The nanobody covered a surface of an SCP domain-containing protein from flowering plants (Mesangiospermae), where a strand, the face of a helix and several loops came together. All effects on binding described here were computed from predicted structures, and neither the structures nor the effects were measured.

Target sequence: MDTSLLIRYQRDKKSCQFADMSSTKYGMNQLWASGIPVTPQAAVESWVEKKKYYNNVNNTCAPHHNCGVYKQVVWRNSTEVGCAQAKCSKDHVTLIICLYYPPGNVIGQKPY

Starting binder: EVQLVESGGGLVQAGGSLRLSCVASGIKLGEGPQAWYRQPPGNERDWVATIWGNMYGYADSVKGRFTVSRDNAKNTLYLQMNSLEPEDTATYYCWDNEHRIWGQGTLVTVSS

A model of the two together, with the target as the first chain:
């Protein structure tokens, strides 16, 4: 995964809003924050923390939680990952985007 | 049925104090960055403060006067606002990064 592509995409948009890459062939996890220096490692660690809400036996997530970011991180078939960080001056935003290929969270499948 | 509901806004004299609350339902606040933003009348929404774990960030215009905090037992985000100035007049919104959700806002008016 080419992380320079992630950075170029953000700069071409000139925005630190969540990326909308719904037509892309990649799985995507994002973390957006104002005023806090966020690294790709910290972002991935925060997504992995959702494991405590995930039940692999029946592929379910505890009510009122979002397990999709965790499932993408651990998705067995996703063999490539690339993460990038963008910073924007408006509101001191740091945006972390990680792309996964092949994409995870395929309907009807479990991550492992 | 995920929502954030702000309260505690109102009219206050310059130099006064106010504490805003943001109660979450359908989600747990302590899992990612949460933030306060404000929109002055006729202006863009601007970042005010962010909390994520032990990390805090503040906009320069409020640093030293405002304190963001979170009570995990009450699932509530707070903004303590001291030494209020007329320039602090705005609708204040809370934001949860993980669920990408805004509250409905609470109006703060600071009179001179």
């Amino acid at each position: 995964m080419d992380t320079s592509l992630l950075i170029r995409y953000q700069r071409d948009k000139k925005s630190c809003q969540f990326a909308d890459m719904s037509s892309t062939k990649y799985g995507m996890n994002q973390l957006w924050a104002s005023g806090i220096p966020v690294t790709p490692q910290a972002a991935v660690e925060s997504w992995v923390e959702k494991k405590k809400y995930y039940n692999n036996v029946n592929n379910t997530c505890a009510p009122h939680h979002n397990c999709g970011v965790y499932k993408q991180v651990v998705w067995r078939n996703s063999t490539e990952v690339g993460c990038a960080q963008a910073k924007c001056s408006k509101d001191h935003v740091t945006l972390i985007i990680c792309l996964y290929y092949p994409p995870g969270n395929v309907i009807g499948q479990k991550p492992y | 049925e995920v929502q954030l509901v702000e309260s505690g806004g109102g009219l206050v004299q310059a130099g006064g104090s106010l504490r805003l609350s943001c109660v979450a339902s359908g989600i747990k606040l302590g899992e990612g960055p949460q933030a306060w933003y404000r929109q002055p009348p006729g202006n863009e929404r601007d970042w005010v403060a962010t909390i994520w774990g032990n990390m805090y960030g503040y906009a320069d215009s409020v640093k030293g006067r405002f304190t963001v905090s979170r009570d995990n037992a009450k699932n509530t985000l707070y903004l303590q606002m001291n030494s209020l100035e007329p320039e602090d007049t705005a609708t204040y919104y809370c934001w949860d990064n993980e669920h990408r959700i805004w509250g409905q806002g609470t109006l703060v008016t600071v009179s001179s």

Residues are numbered sequentially along each chain, without an antibody numbering scheme. Every substitution was made in the binder, on the running best, which at first was the starting design.

## Candidate 1: P33Y

P33, in CDR1, rested against target L31. Applied to this binder, P33Y was predicted to be very detrimental to binding. The variant could not be placed reliably on the target. Proline is compact and restrains the backbone, so tyrosine may have crowded the site or altered the loop.

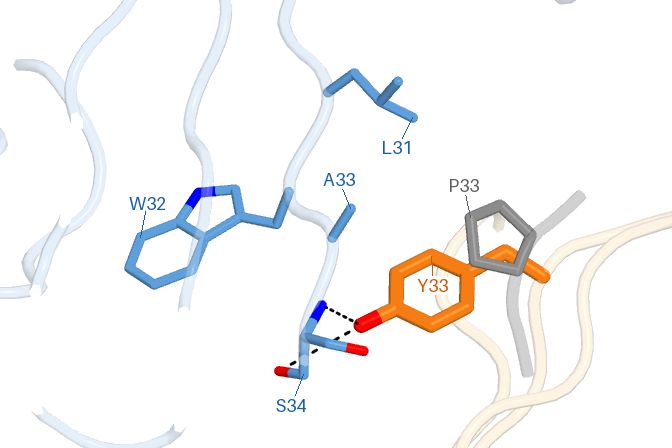
P33Y beside target L31, W32, A33 and S34, with the old side chain gray, the new one orange and target residues blue. Throughout, dashed lines are the polar contacts of just the one model drawn; a bond that most other predictions lack is treated as absent in the text.

## Candidate 2: R100N

R100, in CDR3, lay against target F18. With R100N, predicted engagement of the target persisted essentially unchanged. The shorter asparagine only grazed F18, while binder E98 gained a contact with target N66. The arginine contact appeared dispensable, but the running best stayed as it was.

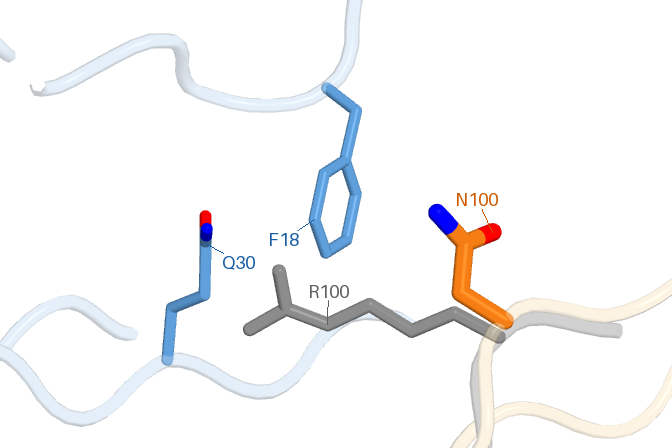
R100N with target F18 and Q30.

## Candidate 3: P33D

P33D put an acidic residue in place of the proline touching target L31. Predicted affinity declined steeply from the running best, and the binding arrangement became uncertain. A charge beside leucine could be costly, although the tyrosine result suggested that losing proline itself mattered.

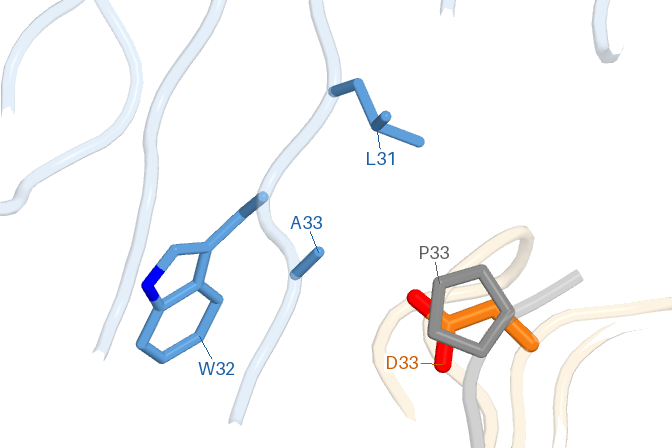
P33D with target L31, W32 and A33.

## Candidate 4: G57D

G57, in CDR2, brushed target G35 and I36. The sequence containing G57D was predicted to bind far more loosely, with no dependable placement on the target. Glycine has no side chain, and there may have been no room for one so near the target loop.

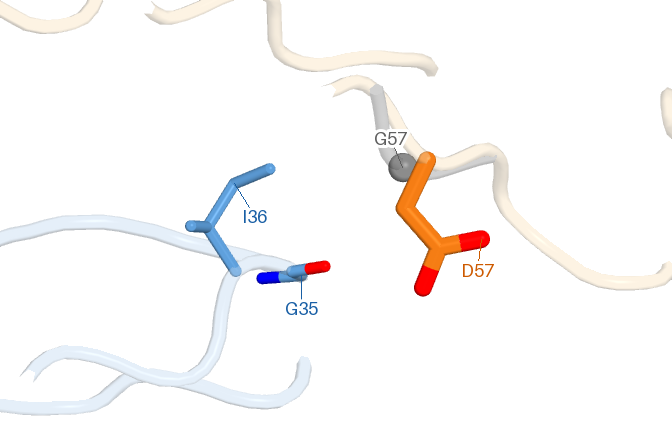
G57D laid onto the earlier design's pose, near target G35 and I36.

## Candidate 5: M55R+Y56L

In CDR2, M55 leaned on target I36, which Y56 only skimmed. Together, M55R+Y56L was predicted to be about neutral for binding and was not kept. R55 still lay against I36, and L56 remained marginal. Arginine's hydrocarbon stem could plausibly stand in for methionine.

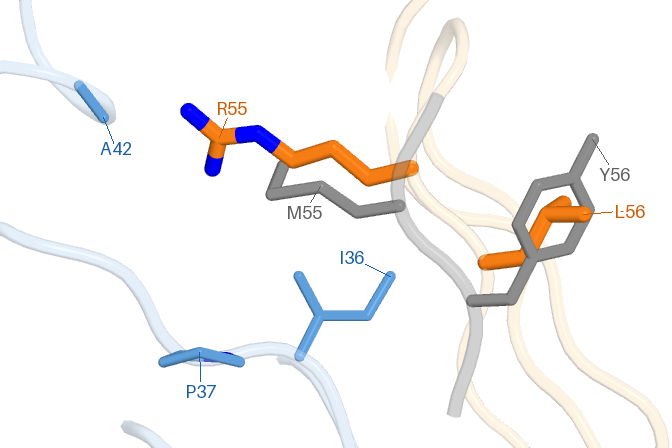
M55R+Y56L with target I36, P37 and A42.

## Candidate 6: G30E+G53R

Neither G30 in CDR1 nor G53 in CDR2 touched the target consistently. Modelled engagement by the G30E+G53R variant stayed about level, and the pair was not retained.

E30 hydrogen-bonded to target Y53, and R53 formed salt bridges with target E45 and E49. Elsewhere, binder Y37 lost its contact with target W32, and binder R45 and D46 lost their backbone hydrogen bond and salt bridge, respectively, to target K90. Gains in the loops may have been offset by these framework losses.

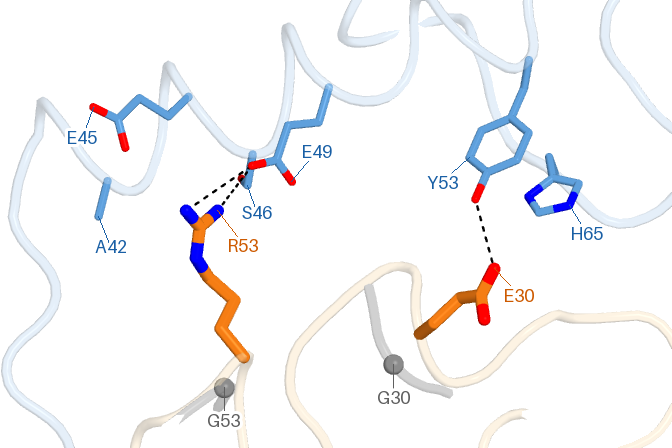
G30E+G53R with target residues including E45, E49 and Y53.

## Candidate 7: M55F+W95Y

M55 contacted target I36, while W95 in CDR3 lay against target F18 and W32. For M55F+W95Y, predicted affinity fell below the running best. F55 kept the I36 contact, but Y95 retained only W32. The smaller ring's loss of F18 was a plausible cause, though neither substitution was tested alone.

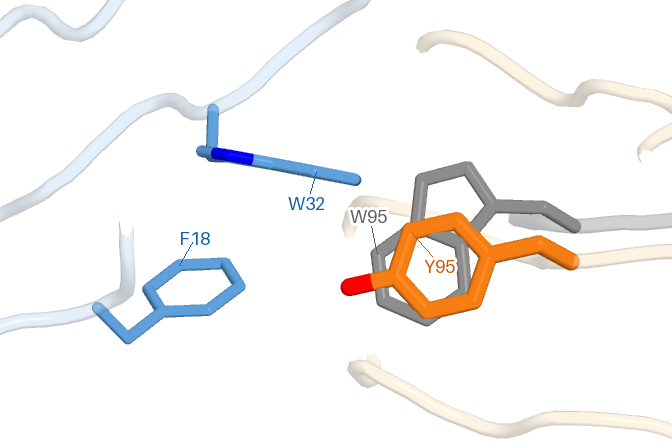
W95Y with target F18 and W32.

## Candidate 8: E31I+T50L

E31, in CDR1, lightly touched target K52 and Y53. T50, in CDR2, hydrogen-bonded to the backbone of target S34 and rested on I36. The sequence containing E31I+T50L was expected to bind much less tightly, and its position on the target was unresolved. Leucine cannot supply threonine's side-chain hydrogen bond, but removing a negative charge near K52 could also have contributed.

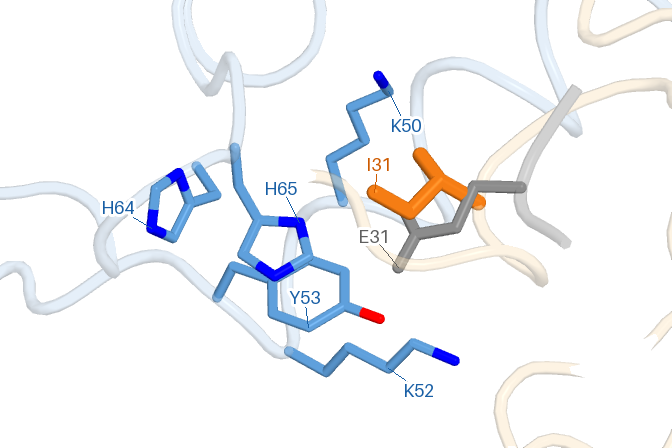
E31I with target K50, K52, Y53, H64 and H65.

## Candidate 9: N97M

N97, in CDR3, touched target W32 and hydrogen-bonded to its backbone. In this binder, N97M was predicted to be highly beneficial for binding, and it became the running best.

Methionine gave up the hydrogen bond but nestled against target F18, L31 and W32. Its flexible, nonpolar chain probably suited this hydrophobic patch, burying enough surface to outweigh the lost polar interaction.

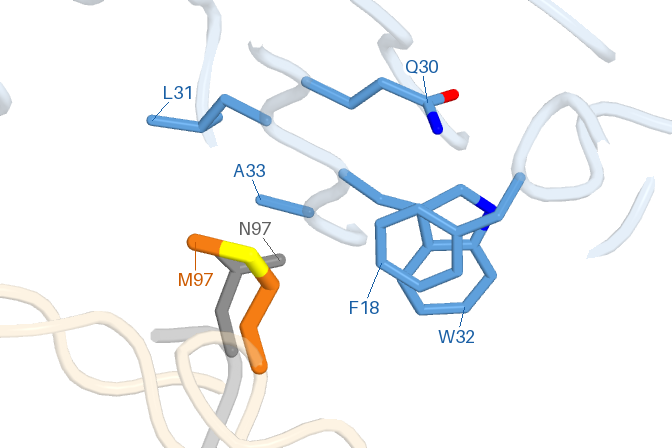
N97M with target F18, Q30, L31, W32 and A33.

## Candidate 10: P33L+G57I

In the new running best, P33 just reached target A33, and G57 still grazed G35 and I36. Predicted engagement by the P33L+G57I variant waned sharply, leaving no credible bound arrangement. Either substitution could have been responsible. Both positions had already fared badly with other residues, suggesting constraints of space or backbone shape that hydrophobicity could not satisfy.

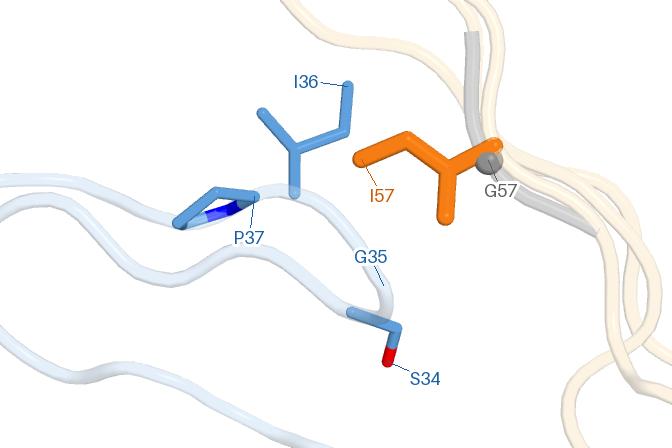
G57I laid onto the earlier design's pose, near target S34, G35, I36 and P37.

## Candidate 11: W52Q

W52, in CDR2, covered target L31, I36 and V38. With W52Q, computed affinity dropped far below the running best, and the complex could not be modelled with confidence. Polar glutamine was probably a poor substitute for a broad ring against these aliphatic side chains.

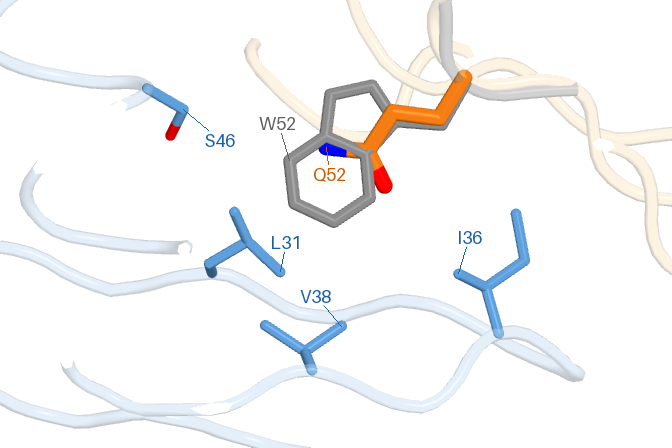
W52Q laid onto the earlier design's pose, with target L31, I36, V38 and S46.

## Candidate 12: M97I+R100F

M97 sat among target F18, L31 and W32, and R100 also touched F18. The sequence containing M97I+R100F was predicted to bind far more weakly, with no trustworthy fit to the target. Isoleucine branches near the backbone and may have lacked methionine's reach, or phenylalanine may have crowded F18. The pairing left the cause open.

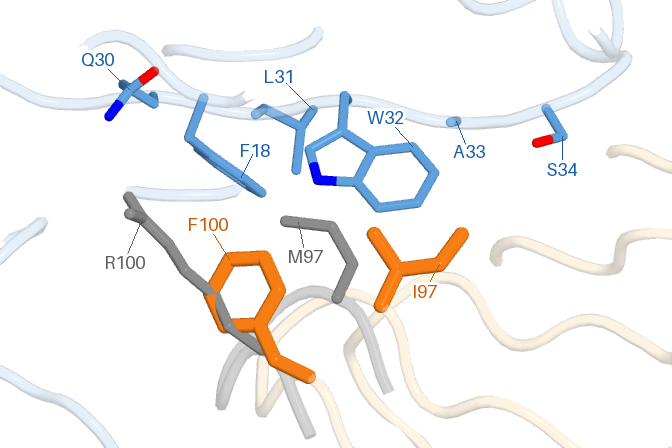
M97I+R100F with target residues including F18, L31 and W32.

## Candidate 13: I27N+E98N

I27, in CDR1, skimmed target H64, and E98 in CDR3 formed a salt bridge with target K50. Applied together, I27N+E98N was predicted to harm binding severely, and no convincing placement emerged. Neutral asparagine cannot form that salt bridge, which offered one explanation, but I27N might also have disturbed CDR1.

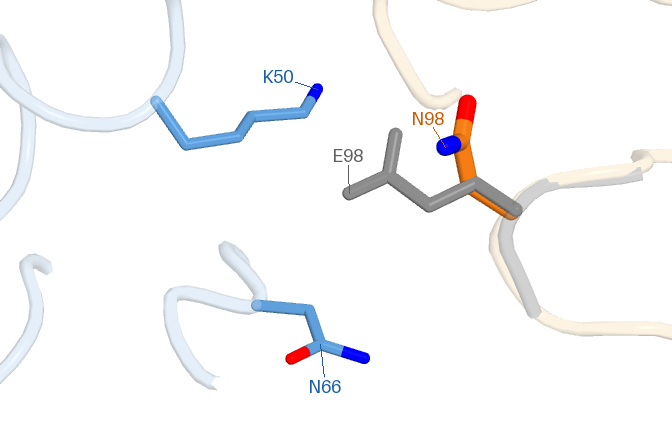
E98N laid onto the earlier design's pose, with target K50 and N66.

## Candidate 14: K28S+W52F

K28, in CDR1, touched target H65 and shared a backbone-to-backbone hydrogen bond with H64. W52 covered target L31, I36 and V38. Predicted engagement by the K28S+W52F variant intensified, making it the running best.

S28 preserved the lysine's contacts and added a hydrogen bond to H65. F52 kept L31 and V38 but exchanged I36 for target S46. Binder P33 settled against target L31 and A33, while binder Y37 lost contact with target W32 and D91. The new hydrogen bond, a better-fitting ring, or both may have produced the gain.

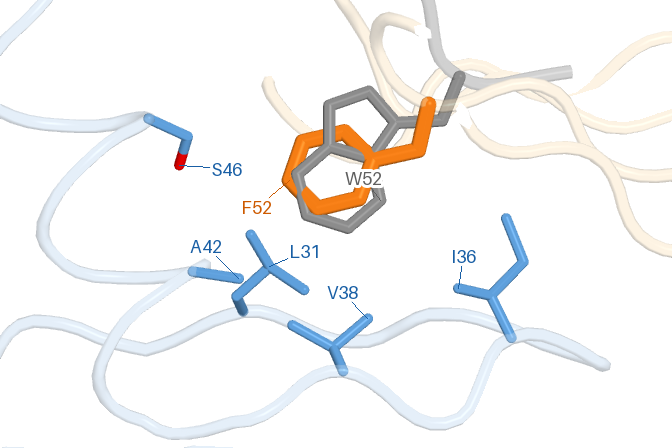
W52F with target L31, I36, V38, A42 and S46.

## Candidate 15: F52L

F52 lay against target L31, V38 and S46. Affinity for the F52L variant was predicted to decline from the running best. Leucine kept only L31. Taken with the glutamine result, this suggested that the site needed the breadth of an aromatic ring as well as nonpolar character.

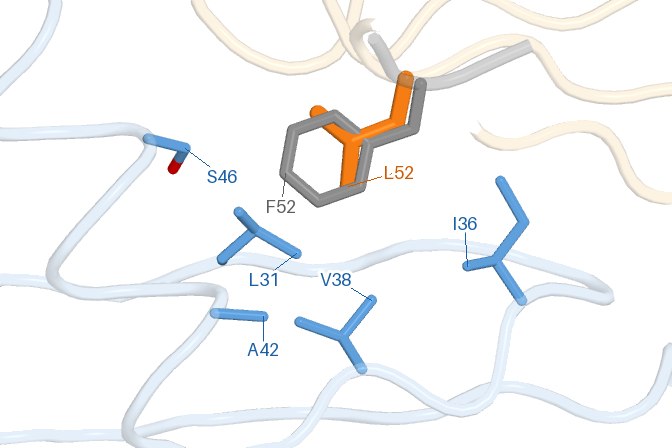
F52L with target L31, I36, V38, A42 and S46.

## Candidate 16: P33K

P33 now rested on target L31 and A33. The sequence containing P33K was predicted to bind much more loosely and could not be positioned reliably. Aromatic, acidic and basic replacements had each fared poorly alone, pointing to proline's compact shape or backbone restraint as the likely requirement.

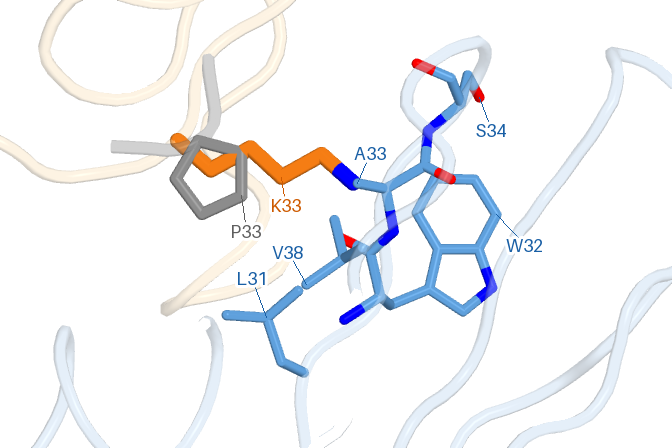
P33K laid onto the earlier design's pose, with target L31, W32, A33, S34 and V38.

## What the predictions favored

The best design overall was candidate 14, carrying K28S+W52F+N97M. It had a confidently modelled interface and was predicted to bind far better than the starting design.

Final binder: EVQLVESGGGLVQAGGSLRLSCVASGISLGEGPQAWYRQPPGNERDWVATIFGNMYGYADSVKGRFTVSRDNAKNTLYLQMNSLEPEDTATYYCWDMEHRIWGQGTLVTVSS

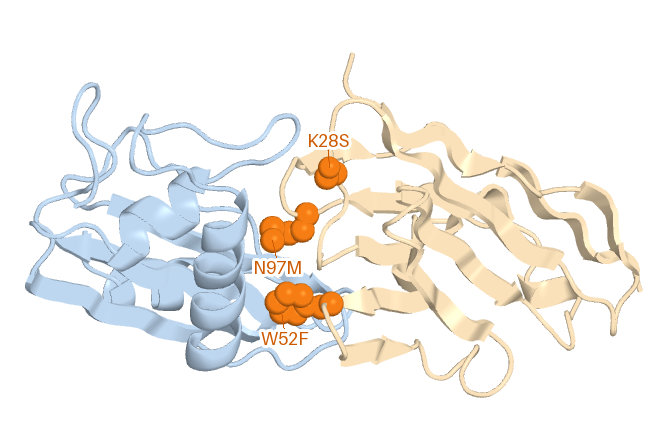
The final complex, with the target pale blue, the binder pale orange and side chains that differ from the start as orange spheres.

The predictions favored close nonpolar coverage of target F18, L31, W32 and V38. On the binder, that meant flexible methionine at 97, an aromatic ring at 52 and probably tryptophan at 95, with proline kept at 33 and glycine at 57.

Polar contacts surrounded this core: binder S28 with target H64 and H65, T50 with the target S34 backbone, and E98 with target K50. These suggested small hydroxyl side chains at 28 and 50 and an acid at 98, although each position was changed only alongside another. Binder framework residues Y37, E44, R45 and W47 also met the target around S34, K90 and D91, but were never varied.

Binder positions 55, 56 and 100 tolerated some change, and new polar contacts from 30 and 53 brought no net predicted gain. The clearest things to avoid were replacing P33, adding a side chain at 57 and giving up the ring at 52.